# Interface edits in a nanobody against a DtxR-family regulator

The target is a Mn-dependent transcriptional regulator of the DtxR family from Eubacterium.

Target sequence: MQKTESTENYLERILMLRQEKGNVRAIDVANALNFSKPSVSIAVKRLQEQGYLIVDDGHCLKLTPSGEAIAQKIYQRHCNLAALFMAVGVSEEQASTDACMIEHDISEETYQCLLNHYKSHFKG

Starting nanobody (VHH), numbered sequentially along the chain: EVQLVESGGGLVQPGGSLRLSCAASGFPFILLPMAWFRQAPGKEREFVAESVLSRYKKYGASVVGRFTMSRDDSKNTVYLQMNSLRAEDTAVYYCAARDIFDDPKRYDYWGQGTLVTVSS

Predicted complex (target, then binder):
């Protein structure tokens, strides 16, 4: 569970940085997560061994198809949870923080039921 | 009735800048991921940028670093700041929106488009 949460957290952040900036290096991830460079270096090696990530000749981090799939799924969950919180009145900053806190921990069943409940409220 | 109205297109010289706007109505704006697409004559429609809430941005590879998308929730409006424009940026730019809870690969709501011409 802790290893899975760390994996999703790194993959999601790499995806978000790529979407905004194009190229992603380990230092960008360290800065974004406020983690030490040694900690990020260890995580990058683990993600490579798991087949989720490669490091190219220019030291840029690239998601593999399997890493991309995981990152996209959790990113979508993150955005949807943040929007649900904002729809009930939570500020965007707090909604983003709270989404980060729970997006890795709630079951797929709970997430989908919550999402479907709110869809019915907004679609009439 | 989601309605999207683009504005700000025009003629600009290479290296110049232009700012597009898109005003949305007919749905709670906070629940509308907004995007820009463009289509040059004879080419397929190309993804340019997306904003999910104010915080989450995505850019197409051809524009990352040059274009910046922003969002003003008080005006139900998104903006596309286009800098360092090149001739290949010439296209009709379309504002698009989707319901945040629907399929994130599908945009169901589209504006009429605004023409951007980058020419000497």
């Amino acid at each position: 569970m802790q290893k899975t949460e760390s994996t999703e957290n790194y993959l999601e952040r790499i995806l978000m940085l790529r979407q905004e900036k194009g190229n992603v290096r380990a230092i960008d991830v360290a800065n974004a997560l406020n983690f030490s460079k040694p900690s990020v270096s260890i995580a990058v090696k683990r993600l490579q061994e798991q087949g989720y990530l490669i490091v190219d000749d220019g030291h840029c981090l690239k998601l593999t198809p399997s890493g991309e799939a995981i990152a996209q799924k959790i990113y979508q969950r993150h955005c949807n949870l943040a929007a649900l919180f904002m729809a009930v009145g939570v500020s965007e900053e707090q909604a983003s923080t709270d989404a980060c806190m729970i997006e890795h921990d709630i079951s797929e069943e709970t997430y989908q039921c919550l999402l479907n409940h709110y869809k019915s409220h907004f679609k009439g | 009735e989601v309605q999207l109205v683009e504005s700000g297109g025009g003629l600009v010289q290479p290296g110049g800048s232009l700012r597009l706007s898109c005003a949305a109505s007919g749905f709670p704006f906070i629940l509308l991921p907004m995007a820009w697409f463009r289509q040059a004559p004879g080419k397929e429609r190309e993804f340019v940028a997306e904003s999910v809430l104010s915080r989450y941005k995505k850019y197409g590879a051809s524009v990352v670093g040059r274009f910046t998308m922003s969002r003003d929730d008080s005006k139900n409006t998104v903006y596309l700041q286009m800098n360092s424009l090149r001739a290949e940026d010439t296209a009709v730019y379309y504002c698009a929106a989707r319901d945040i809870f629907d399929d994130p690969k599908r945009y169901d709501y589209w504006g009429q488009g605004t023409l951007v011409t980058v020419s000497s």

All structures and binding outcomes here are computed predictions, and none has been measured experimentally.

## 1. Y56L and K57Y

The paired CDR2 edits Y56L and K57Y are computed to be unfavorable. In the parent, binder Y56 lies against target helix residues M16, Y75, H78 and C79 and hydrogen-bonds to target H78 and S96. Leucine has neither the ring nor the hydroxyl, and only grazes this site. Binder R55 also loses its backbone hydrogen bond to target E92. Position 57 stays marginal with either side chain, so Y56L is the likelier cause, though it is not tested alone.

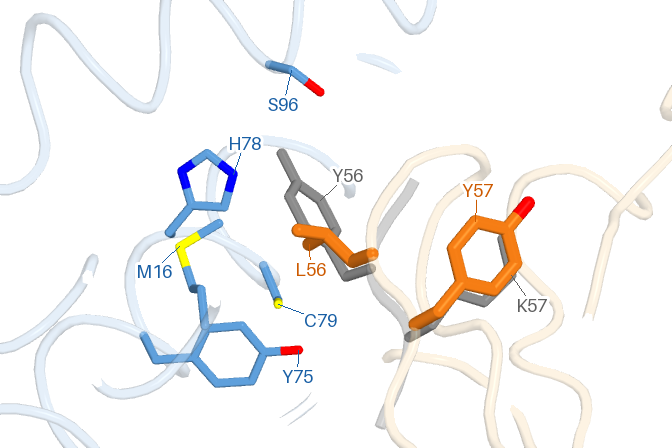
Y56L and K57Y, with old side chains in gray, new ones in orange, and target M16, Y75, H78, C79 and S96 in blue. In every panel, a dashed line is a polar contact in that particular model; the text goes by what most predictions agree on, which may be fewer bonds.

## 2. F101P

With F101P in CDR3, predicted binding is reduced. Binder F101 rests against target N80, L84, L115 and K119 and makes a backbone hydrogen bond to K119. Proline stays on this patch and adds target Y118, but loses L84 and the hydrogen bond. Its small ring and constrained backbone probably fit these helices less well than phenylalanine does.

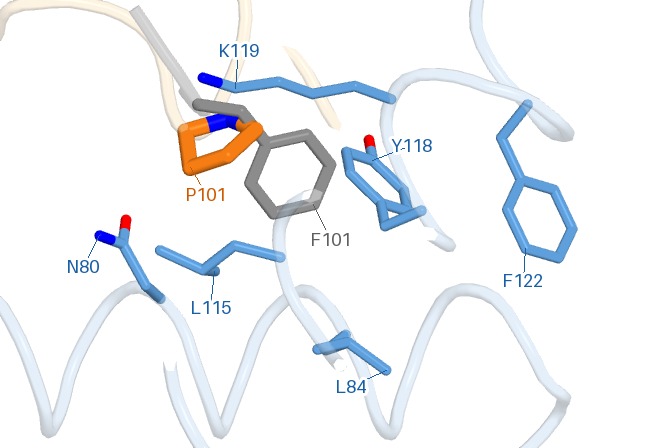
F101P with target N80, L84, L115, Y118 and K119.

## 3. L53R

L53R in CDR2 makes the variant far less likely to bind, by the model. The parent's leucine covers target A82, A83 and M86, a nonpolar stretch of helix, whereas the variant cannot be placed reliably on the target. A plausible reason is that arginine brings a charge onto a surface that cannot compensate for its burial.

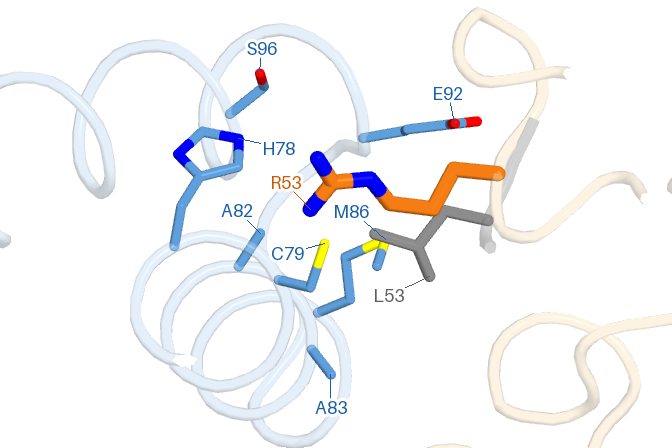
L53R with target A82, A83, M86 and E92.

## 4. I30V and Y56E

Combining I30V in CDR1 with Y56E in CDR2 gives a much poorer predicted binder. No dependable complex emerges, so only the parent's contacts offer clues. Valine shortens a side chain that touches target M86, while glutamate puts a negative charge where a ring lies against target M16, Y75, H78 and C79. The second change is chemically more drastic, but their effects cannot be separated.

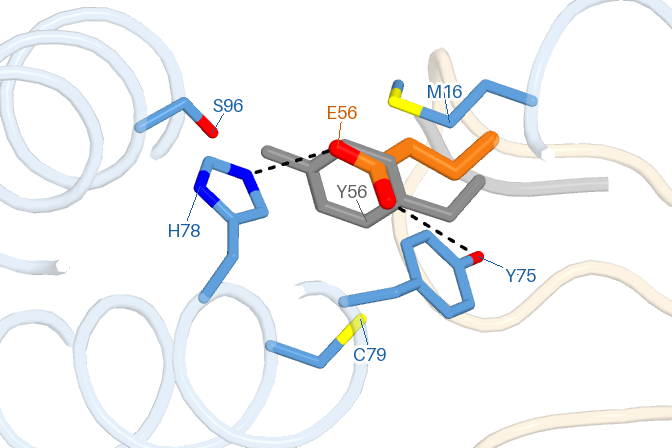
Y56E with target M16, Y75, H78, C79 and S96.

## 5. Y56R and D102E

Y56R in CDR2 and D102E in CDR3 are together expected to hurt greatly. The variant's position on the target is uncertain. In the parent, binder D102 forms a salt bridge with target K123, which glutamate could in principle retain. Suspicion therefore falls mainly on the exchange of the closely fitted tyrosine for a flexible, charged arginine.

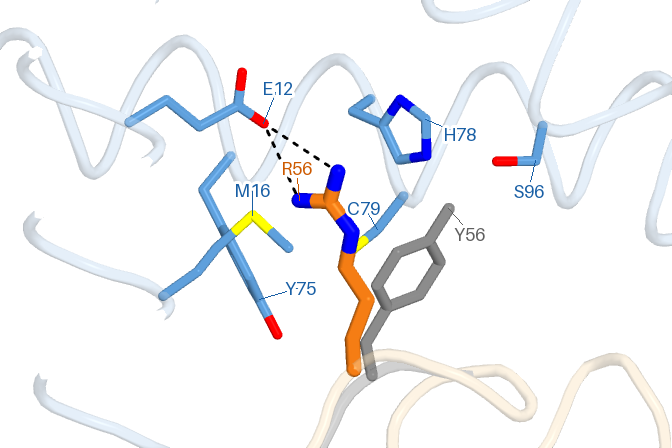
Y56R with target E12, M16, Y75, H78 and C79.

## 6. L31F and K58Y

Predicted binding is essentially unchanged by L31F in CDR1 with K58Y in CDR2. Binder L31 contacts target F122, and the larger phenylalanine also reaches target A83, L84 and A87. Binder position 58 touches target Q19 as either residue.

Nearby contacts shift in both directions: binder I30 gains target A87, binder I100 moves from target A83 to C79, and binder Y59 loses target E20. These changes may offset one another. Neither edit is kept, and the starting design remains the parent.

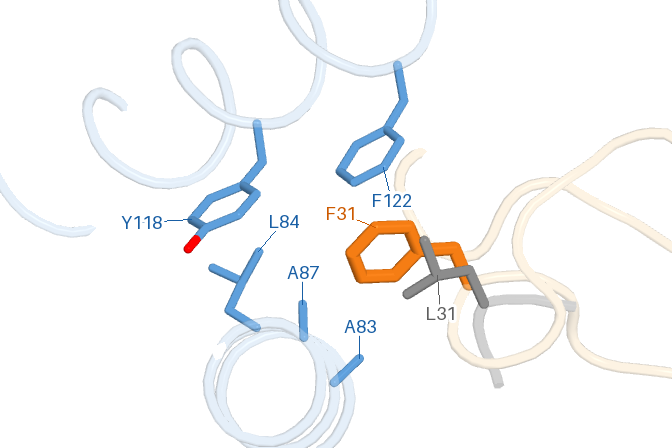
L31F with target A83, L84, A87, Y118 and F122.

## 7. Y59T

The CDR2 edit Y59T is computed to be strongly unfavorable. Binder Y59 forms a backbone-to-backbone hydrogen bond with target Q19 and leans on target E20. With threonine, the model finds no convincing bound arrangement. The necessary backbone atoms are still present, which suggests that the tyrosine side chain matters, either through its own contact or by holding this segment in shape.

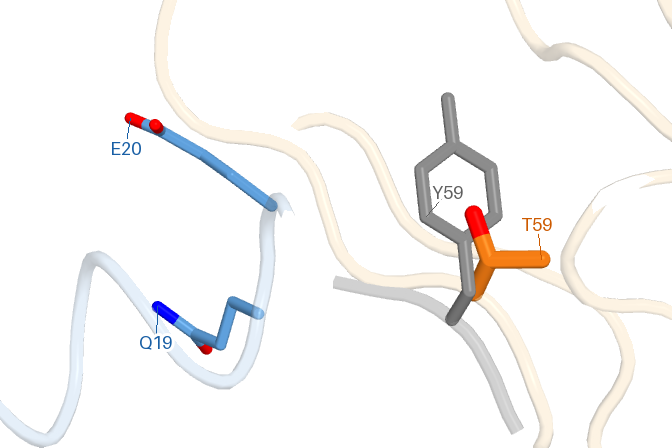
Y59T with target Q19 and E20.

## 8. D99E

With D99E in CDR3, predicted binding is improved. Both aspartate and glutamate form a salt bridge with target K123, so the contacts alone do not explain the gain. The extra methylene may let the carboxylate meet the lysine with less strain. D99E is carried forward, and this variant becomes the parent.

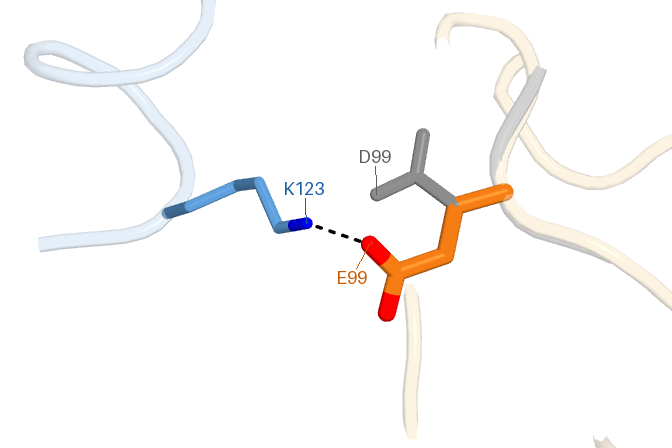
D99E with target K123.

## 9. Y56F and Y59L

The CDR2 edits Y56F and Y59L yield a far poorer predicted binder than the new parent. Binder F56 keeps the ring contacts with target M16, Y75, H78 and C79, but without a hydroxyl it loses the hydrogen bonds to H78 and S96. Binder L59 keeps the backbone bond to target Q19 but no longer rests on E20. Meanwhile, binder R55 gains a hydrogen bond to target S96 and approaches the like charge of target R13.

Preserving the ring at 56 and the backbone bond at 59 thus appears insufficient, although the loss cannot be assigned to one edit.

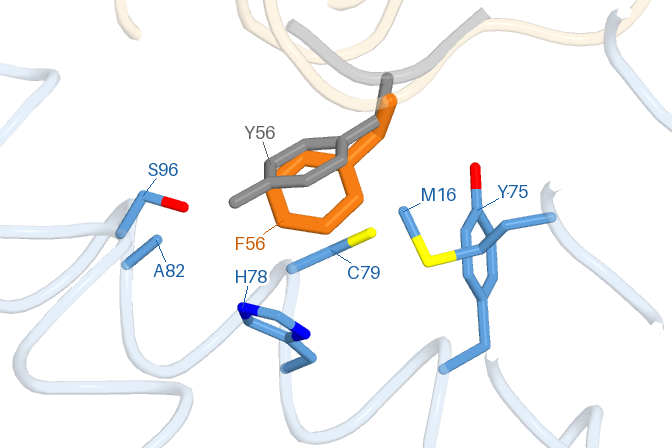
Y56F with target M16, Y75, H78, C79 and S96.

## 10. R55K

R55K in CDR2 leaves the design about as likely to bind, by the model. Lysine preserves arginine's backbone hydrogen bond to target E92 and its contact with S96, while adding packing against E92 and a salt bridge with target E93. The new charge pair may only repay the cost of shedding water and ordering a flexible side chain. The edit is not retained.

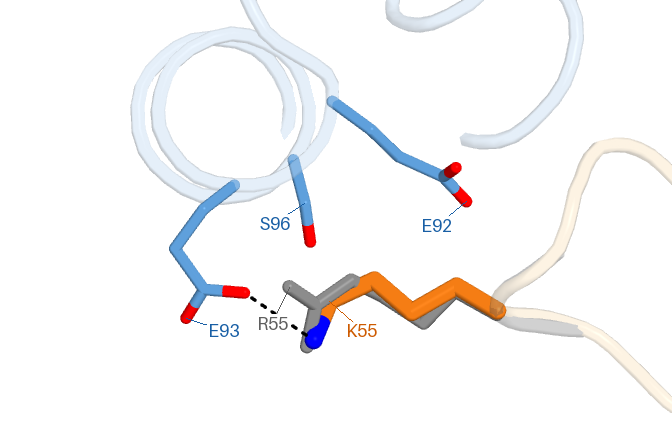
R55K with target E92, E93 and S96.

## 11. Y59R

Predicted binding is sharply reduced by Y59R in CDR2. The parent's tyrosine engages target Q19 and E20, but the variant has no reliably modelled interface. Arginine might seem a good partner for the acidic E20, yet it fares badly, as threonine does. This points to a need for tyrosine's shape that length and positive charge do not meet.

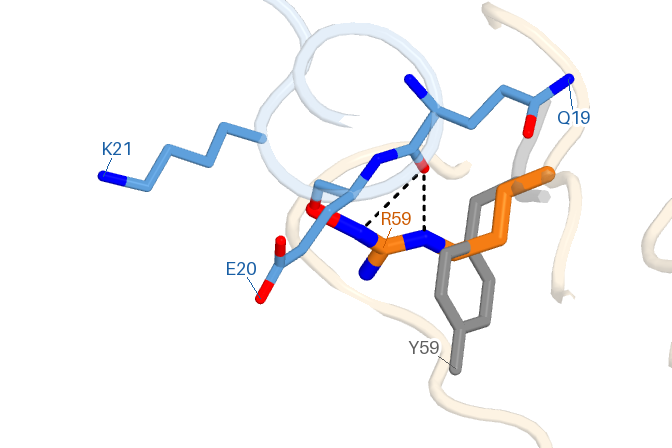
Y59R with target Q19, E20 and K21.

## 12. R55H and Y56F

The adjacent CDR2 edits R55H and Y56F are expected to hurt. Binder H55 only brushes target E92 and S96 and lacks the parent's backbone hydrogen bond to E92. Binder F56 again keeps the ring contacts while giving up the hydrogen bonds to target H78 and S96. Binder L53 also loses its hold on target A82 and A83, suggesting that the loop sits less snugly without these polar anchors.

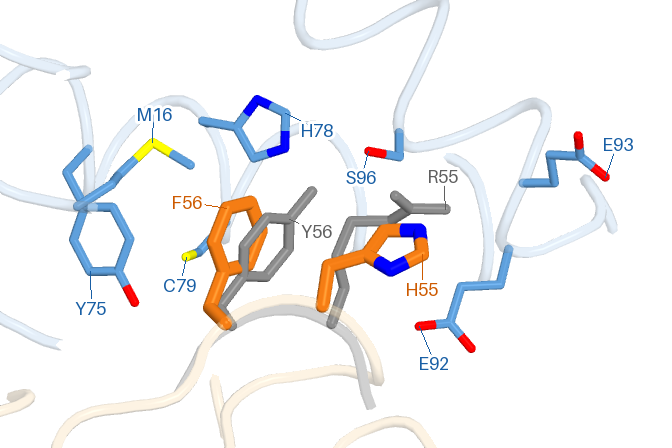
R55H and Y56F with target M16, Y75, H78, C79, E92 and S96.

## 13. L31F and S54Q

L31F in CDR1 with S54Q in CDR2 gives a better predicted binder. In this parent, binder L31 only skims target A83, A87 and Y118, whereas phenylalanine sits against those residues and F122. Binder Q54 keeps the backbone hydrogen bond to target E92 but loses the one made by serine's side chain, and binder I100 loses contact with target A83.

Fuller coverage of a nonpolar, partly aromatic patch is a plausible source of the gain. However, L31F brings no net benefit alongside K58Y in variant 6, and S54Q is not tested alone, so the credit belongs to the pair. Both edits join D99E in the parent.

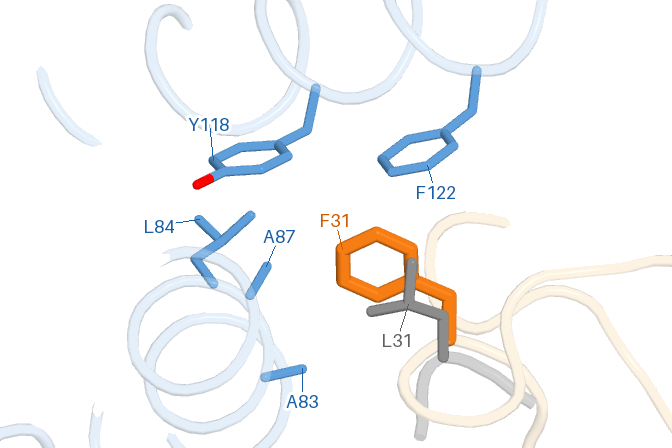
L31F with target A83, L84, A87, Y118 and F122.

## 14. R55K and F101P

Together, R55K in CDR2 and F101P in CDR3 are computed to be highly unfavorable. Binder K55 retains the backbone hydrogen bond to target E92 and the contact with S96, but packs less against E92 and this time forms no salt bridge with E93. Binder P101 again loses target L84. Because R55K alone is neutral and F101P alone is unfavorable in earlier parents, proline is probably the main liability.

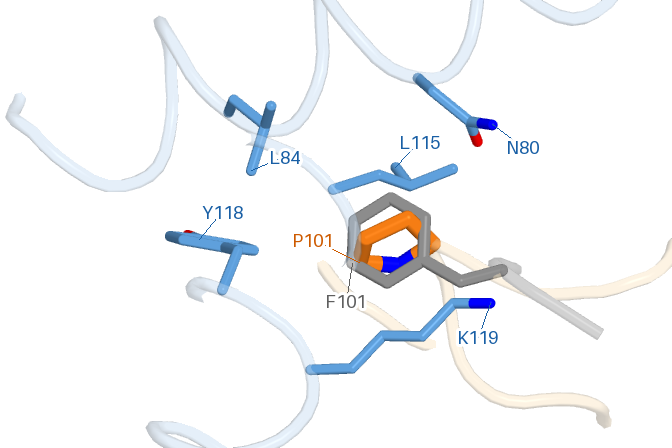
F101P with target N80, L84, L115, Y118 and K119.

## 15. F101P and D103Q

With the CDR3 edits F101P and D103Q, predicted binding is greatly reduced. The model gives no trustworthy placement for the variant. In the parent, binder F101 spans target N80, L84, L115, Y118 and K119, while binder D103 has no consistent target contact. Losing the aromatic ring probably contributes, and D103Q may add an indirect effect on loop shape or charge. The parent is kept.

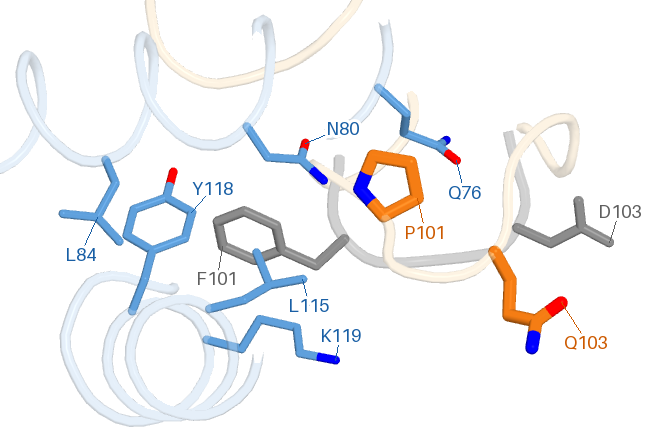
F101P and D103Q with target Q76, N80, L84, L115, Y118 and K119.

## Final design and target preferences

The best design carries L31F, S54Q and D99E. It is a far better predicted binder than the starting nanobody, and its interface is modelled with confidence.

Final sequence: EVQLVESGGGLVQPGGSLRLSCAASGFPFIFLPMAWFRQAPGKEREFVAESVLQRYKKYGASVVGRFTMSRDDSKNTVYLQMNSLRAEDTAVYYCAAREIFDDPKRYDYWGQGTLVTVSS

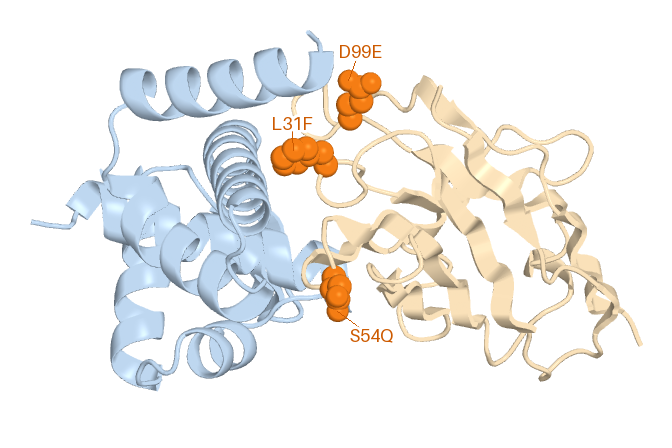
The final complex, with the target in pale blue, the binder in pale orange, and side chains that differ from the start as orange spheres.

The predictions favor nonpolar side chains over the target's helices. Binder L53 covers target A82, A83 and M86, and binder F101 reaches L84 within the patch that includes L115 and Y118. In CDR1, I30 meets target M86 and A87, while F31, favored in combination with Q54, extends from target A83 to F122.

CDR2 supplies the main polar anchors. Tyrosine is preferred at binder position 56, where it combines ring packing with hydrogen bonds to target H78 and S96, and at 59, beside target Q19 and E20. Binder positions 54 and 55 make backbone hydrogen bonds to target E92, with either arginine or lysine tolerated at 55. In CDR3, glutamate is favored over aspartate at 99, opposite target K123.

The predictions argue against arginine at binder position 53, proline at 101, and replacement of either anchoring tyrosine, although the evidence at 56 comes only from paired edits. They also caution against counting on an extra contact or salt bridge, which can leave predicted binding unchanged.